A tryptophan in a loop stood out at this site on a fungal (Dikarya) DUF718 domain protein, among mostly helical residues that mixed greasy side chains with glutamates and lysines. The binder was an antibody Fv.

Target sequence: MWKPHAPPPTRVTKSPDPEPKRAVRRIAQIVKLKPEFVSKYKEVHAAVWPEVLEQIKACNIEDYSIFHDAGTGILFASFKYVGNDYTSDMERMRENPKVKEWWAMTDGFQESFVPGAHSSESGPPWWREVEEVFYLE

Starting Fv: VH: EVQLVESGGGLVQPGGSLRLSCAASGFTSDINEIHWVRQAPGKGLEWVASIYDDDRLISYADSVKGRFTISADTSKNTAYLQMNSLRAEDTAVYYCARLIISEETYWGQGTLVTVSS VL: DIQMTQSPSSLSASVGDRVTITCRASQSIFFLLAWYQQKPGKAPKLLIYSAKSLASGVPSRFSGSRSGTDFTLTISSLQPEDFATYYCQQDLTTPYTFGQGTKVEIK

All structures here were computed, and each verdict on binding reflects a prediction model's view of the interface, not a measurement. Antibody residues carry H: or L: for the heavy or light chain and are numbered sequentially along it; unprefixed residues belong to the target. Each round edited the parent, the best design up to that point.

The first round put lysine in place of H:Ile101, tyrosine in place of L:Asp91 and methionine in place of L:Leu92. The isoleucine had rested against Glu43 and made a backbone hydrogen bond to it, the aspartate had a backbone hydrogen bond to Lys40, and the leucine had touched Phe37 and Phe109. The trio was predicted to destabilize the complex severely. No reliable binding arrangement emerged, so the contacts offered no explanation.

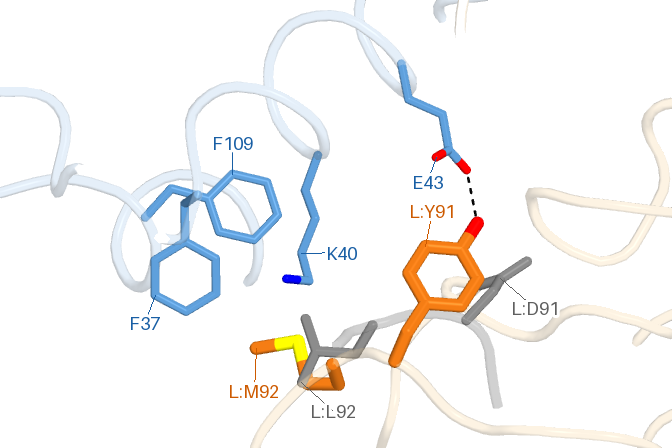
Methionine for L:Leu92 and tyrosine for L:Asp91 near Phe37, Lys40 and Phe109, with old side chains gray, new ones orange and target residues blue. Dashes in these pictures mark polar contacts in a single prediction; a bond that most other predictions lack is treated as absent in the text.

Next came isoleucine in place of H:Leu57, which grazed Ser39, and leucine in place of L:Phe31, a CDR-L1 ring lying against Trp49, Glu101, Trp102 and Met105. Predicted binding diminished. H:Ile57 reached Glu36, but L:Leu31 kept only Trp49, and two polar links elsewhere disappeared. Losing the ring was a plausible cause, though the edits were not separated.

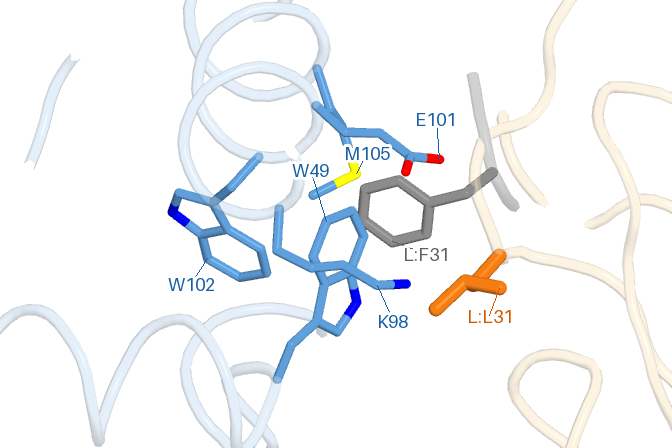
Leucine for L:Phe31 beside Trp49, Glu101, Trp102 and Met105.

Round three tried tyrosine in place of L:Phe31, at the same four-residue patch. This was predicted to stabilize the complex, and it became the parent. L:Tyr31 held Trp49, Trp102 and Met105 but left Glu101. The same two polar links went, while H:Asp55 settled against Val38 and Ser39, and L:Thr93 against Phe37. The ring probably preserved the hydrophobic fit; the contacts showed no direct role for the hydroxyl.

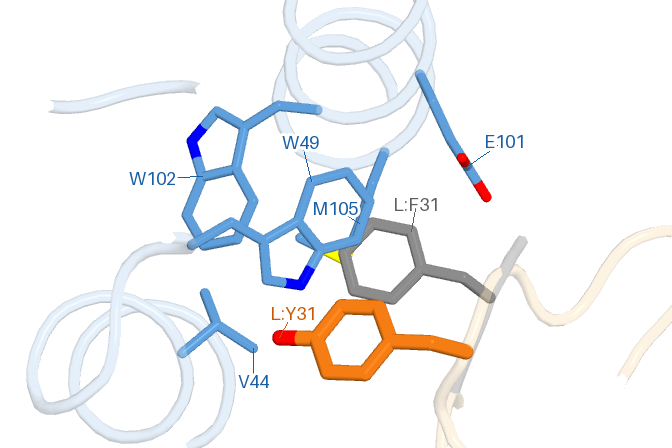
Tyrosine for L:Phe31 among Trp49, Glu101, Trp102 and Met105.

In CDR-H2, tyrosine went in place of H:Asp55, which touched Val38, hydrogen-bonded to Ser39 and formed a salt bridge with Lys42. The edit was predicted to diminish binding. The ring found no lasting partner, so in this parent it seemed to surrender polar bonds for little return.

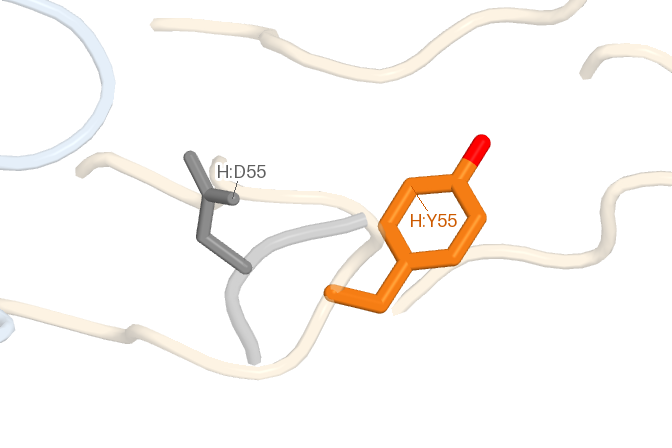
Tyrosine for H:Asp55, with the old binder overlaid on the new pose and no target residue near enough to draw.

Round five placed leucine alone in place of L:Tyr31, the partner of Trp49, Trp102 and Met105. Predicted binding fell sharply. Leucine touched Trp49 and Glu101 but missed Trp102 and Met105, suggesting that a broad aromatic face spanned this patch better than a short, branched chain.

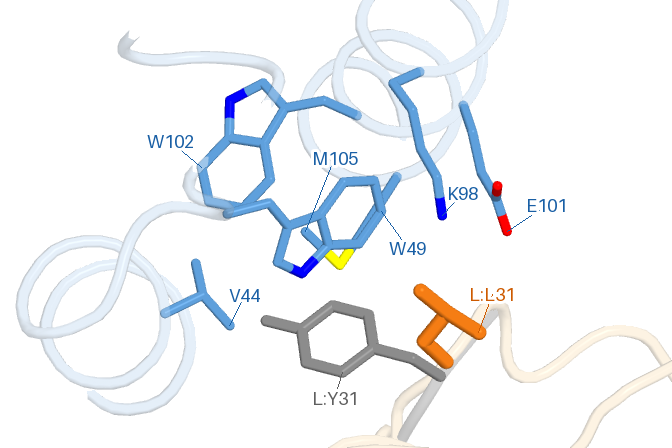
Leucine for L:Tyr31 near Trp49, Glu101, Trp102 and Met105.

Tyrosine in place of H:Asp55, with its links to Val38, Ser39 and Lys42, was then paired with valine in place of H:Leu57, now lying against Glu36. The pair was predicted to destabilize the complex. H:Val57 met Pro35 and L:Asp91 gained a salt bridge with Lys40, but H:Tyr55 again lacked a stable contact, and the aspartate's lost bonds probably mattered more.

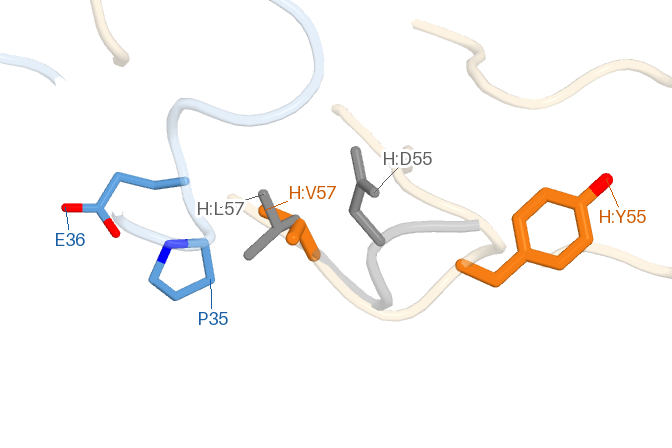
Tyrosine for H:Asp55 and valine for H:Leu57 near Pro35 and Glu36, with the old binder overlaid on the new pose.

Round seven combined valine in place of H:Leu57, beside Glu36, with valine in place of L:Leu32, which leaned on Met105. A large drop in binding was predicted. The model could not place the antibody with confidence, leaving the cause unresolved.

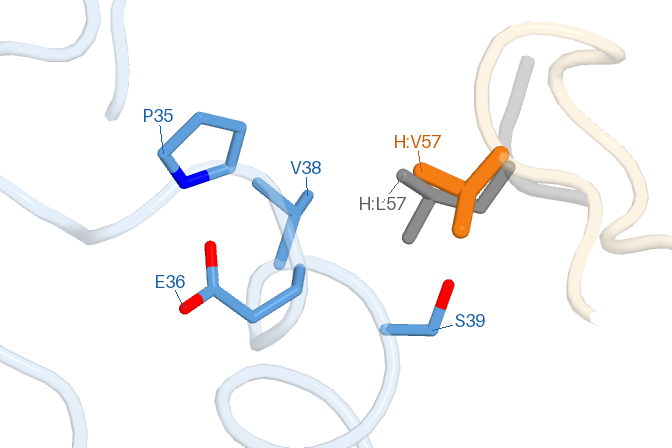
Valine for H:Leu57 near Pro35, Glu36 and Ser39, with the variant overlaid on the parent's pose.

Valine in place of H:Leu57, the neighbor of Glu36, next came with leucine in place of L:Asp91, the backbone partner of Lys40. Together they were predicted to boost binding, and both were carried forward. H:Val57 only brushed Pro35 and Glu36, while L:Leu91 kept the backbone bond, which needs no particular side chain. H:Tyr52 gained a hydrogen bond to Lys42, H:Ile101 recovered its backbone bond to Glu43, and H:Asp55 let go of Ser39. Shedding a charge may have eased burial at the interface, but neither edit was tested alone.

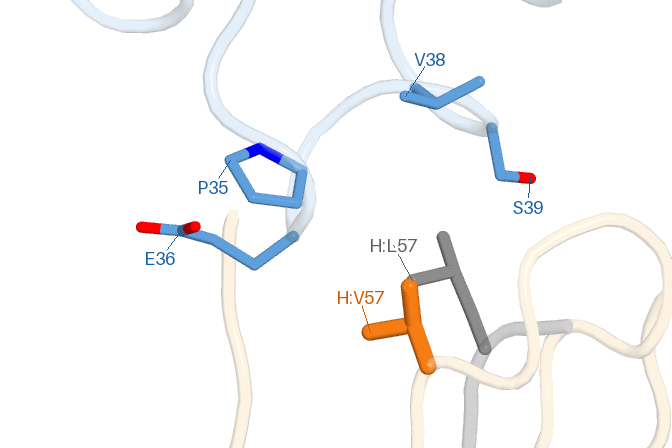
Valine for H:Leu57 beside Pro35, Glu36, Val38 and Ser39.

Round nine brought tyrosine in place of H:Asp55, by now touching only Val38; arginine in place of H:Ile100, which lay against Glu43; and threonine in place of L:Lys52, which had no persistent contact. The set was predicted to stabilize the complex and became the parent. H:Arg100 added a salt bridge with Glu43, H:Tyr55 reached Val38 and Ala70, and L:Thr52 stayed clear. Charge pairing probably helped, and this time the aspartate had no polar bonds to lose, though the credit could not be divided.

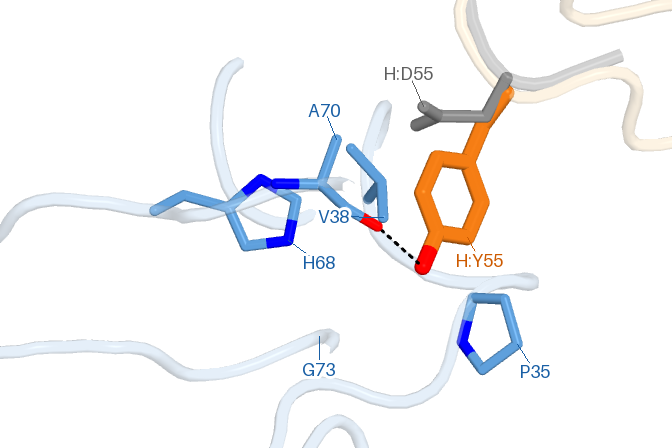
Tyrosine for H:Asp55 near Val38, His68 and Ala70.

Tyrosine then went in place of L:Leu32, next to Met105. The complex was predicted to be destabilized. The new ring touched Val44 and Met105 and hydrogen-bonded to Trp49, but its neighbors shifted and L:Tyr31 lost Met105. The extra bulk may have disturbed the existing CDR-L1 fit.

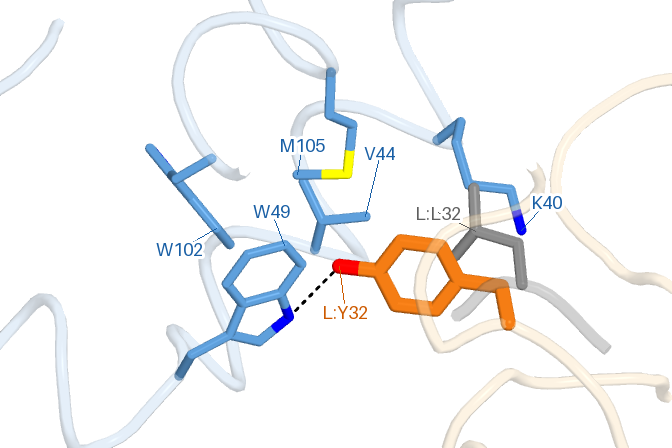
Tyrosine for L:Leu32 among Val44, Trp49 and Met105.

Round eleven tested leucine in place of H:Tyr52, which covered Val38 and Ser39 and hydrogen-bonded to Lys42. Predicted binding was essentially unchanged, and the parent stayed. Leucine merely skimmed Ser39, but a new backbone hydrogen bond from H:Asp53 to Ser39 and contact between L:Leu32 and Lys40 may have compensated.

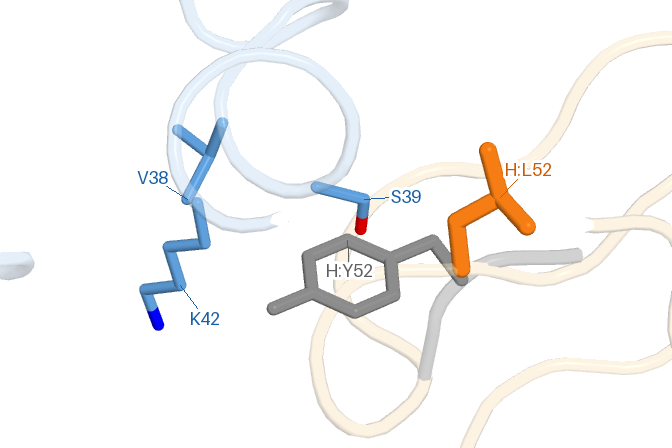
Leucine for H:Tyr52 near Val38, Ser39 and Lys42.

The next round put lysine in place of H:Arg100, the salt-bridge partner of Glu43; phenylalanine in place of L:Tyr31, on Trp49, Trp102 and Met105; and valine in place of L:Leu32, on Met105. These were predicted to diminish binding greatly. Lysine touched Glu43 without the bridge, phenylalanine traded Trp102 for Val44, and valine hardly reached Lys40 or Met105. Each edit looked conservative, yet any of these losses could have contributed.

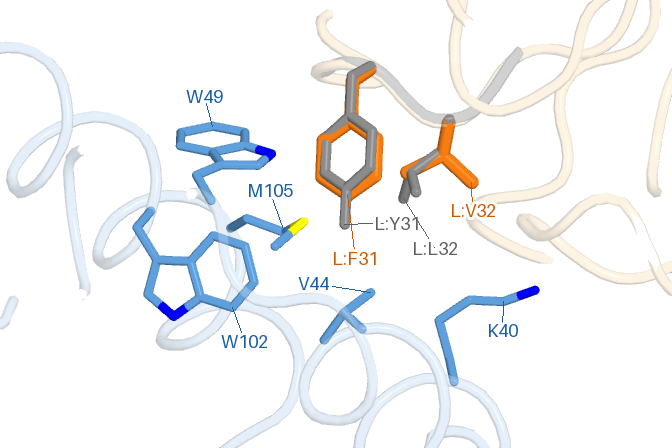
Phenylalanine for L:Tyr31 and valine for L:Leu32 near Val44, Trp49, Trp102 and Met105.

Round thirteen changed CDR-H3, with asparagine in place of H:Arg100 and tyrosine in place of H:Ile101. Both old residues had bonded to Glu43, and the isoleucine also touched Val44. Strong destabilization was predicted. Asparagine hydrogen-bonded to Glu43, while tyrosine lay against Lys40, Glu43 and Val44 and bonded to the Lys40 backbone. These apparently could not replace the salt bridge and the backbone bond to Glu43.

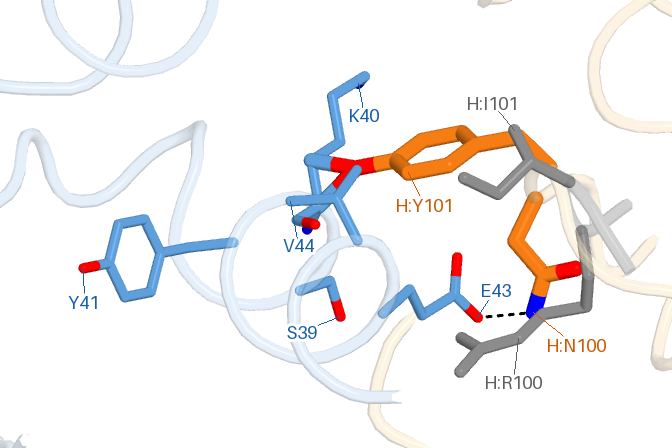
Asparagine for H:Arg100 and tyrosine for H:Ile101 beside Lys40, Glu43 and Val44.

Alanine was then tried in place of L:Phe30, which covered Ala104 and Met105. The edit was predicted to diminish binding. Only the Met105 contact remained, so the ring had likely supplied useful hydrophobic cover on that helix.

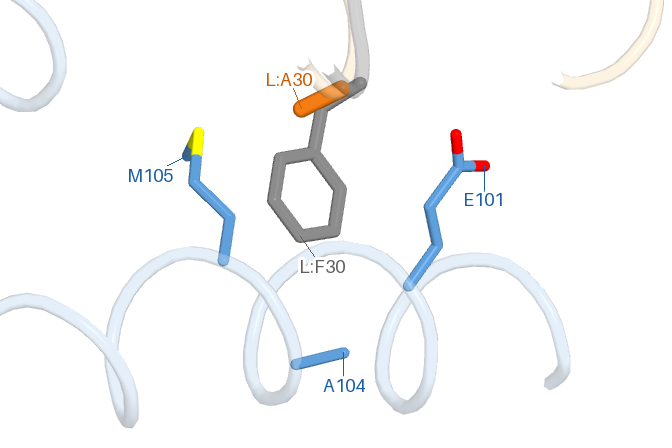
Alanine for L:Phe30 near Glu101, Ala104 and Met105.

Round fifteen paired threonine in place of H:Ile101, on Glu43 and Val44, with histidine in place of L:Leu32, on Met105. Predicted binding dropped steeply, and no dependable pose was found. Both edits made hydrophobic positions more polar, a possible cause that no contacts could confirm.

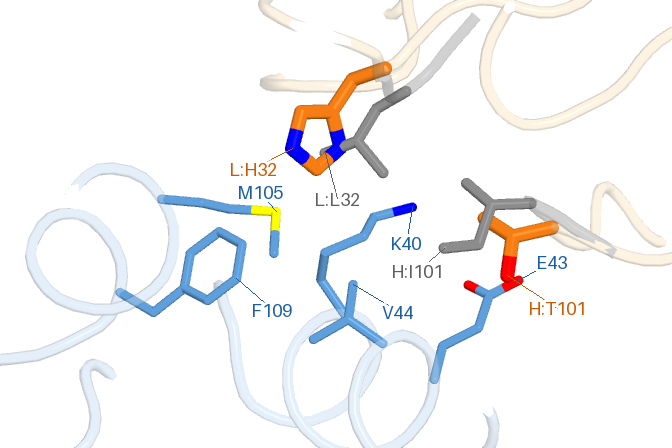
Threonine for H:Ile101 and histidine for L:Leu32 near Glu43, Val44 and Met105, with the variant overlaid on the parent's pose.

Round sixteen put phenylalanine in place of L:Leu92, which rested on Phe109. This was predicted to destabilize the complex. The ring still touched Phe109, and the contacts did not explain the decline.

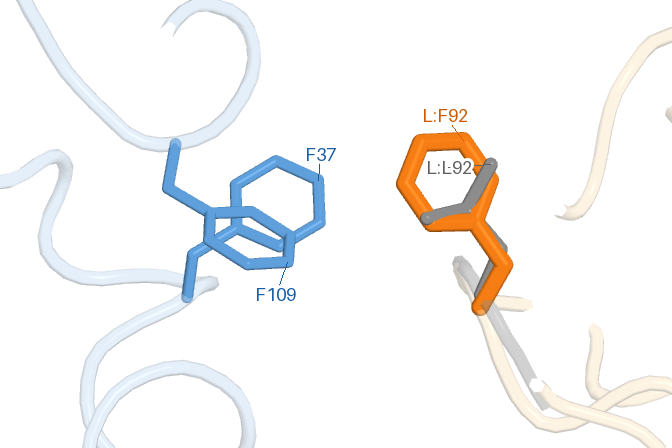
Phenylalanine for L:Leu92 near Phe37 and Phe109.

The best design was the parent from round nine, carrying H:Tyr55, H:Val57, H:Arg100, L:Tyr31, L:Leu91 and L:Thr52. Its interface was confidently modelled, and it was predicted to bind far better than the starting Fv.

Final Fv: VH: EVQLVESGGGLVQPGGSLRLSCAASGFTSDINEIHWVRQAPGKGLEWVASIYDDYRVISYADSVKGRFTISADTSKNTAYLQMNSLRAEDTAVYYCARLRISEETYWGQGTLVTVSS VL: DIQMTQSPSSLSASVGDRVTITCRASQSIFYLLAWYQQKPGKAPKLLIYSATSLASGVPSRFSGSRSGTDFTLTISSLQPEDFATYYCQQLLTTPYTFGQGTKVEIK

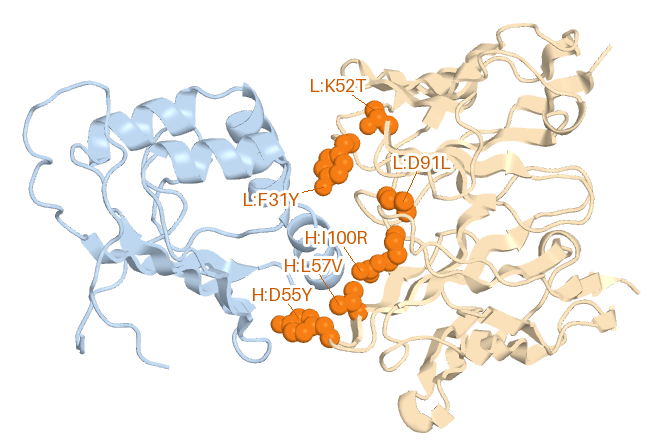
The whole final complex, with the target pale blue, the binder pale orange and side chains that differ from the start as orange spheres.

For this target, the predictions favored aromatic cover on the hydrophobic patch: tyrosine at L:31 across Trp49, Trp102 and Met105, and phenylalanine at L:30 over Ala104 and Met105. Leucine was preferred to a ring at L:32, beside Met105, and at L:92, beside Phe109. At Glu43 they favored a salt bridge from H:Arg100, with H:Ile101 supplying a backbone bond and contact with Val44, although both positions were only edited in combinations. L:91 held Lys40 through its backbone and needed no charge, while H:52 tolerated leucine.

The predictions argued against shrinking the CDR-L1 rings, enlarging the leucines at L:32 and L:92, or giving up the bonds to Glu43. Tyrosine at H:55 depended on context: it was disfavored where it displaced the aspartate's polar bonds, and belonged to a favored design where it reached Val38 and Ala70.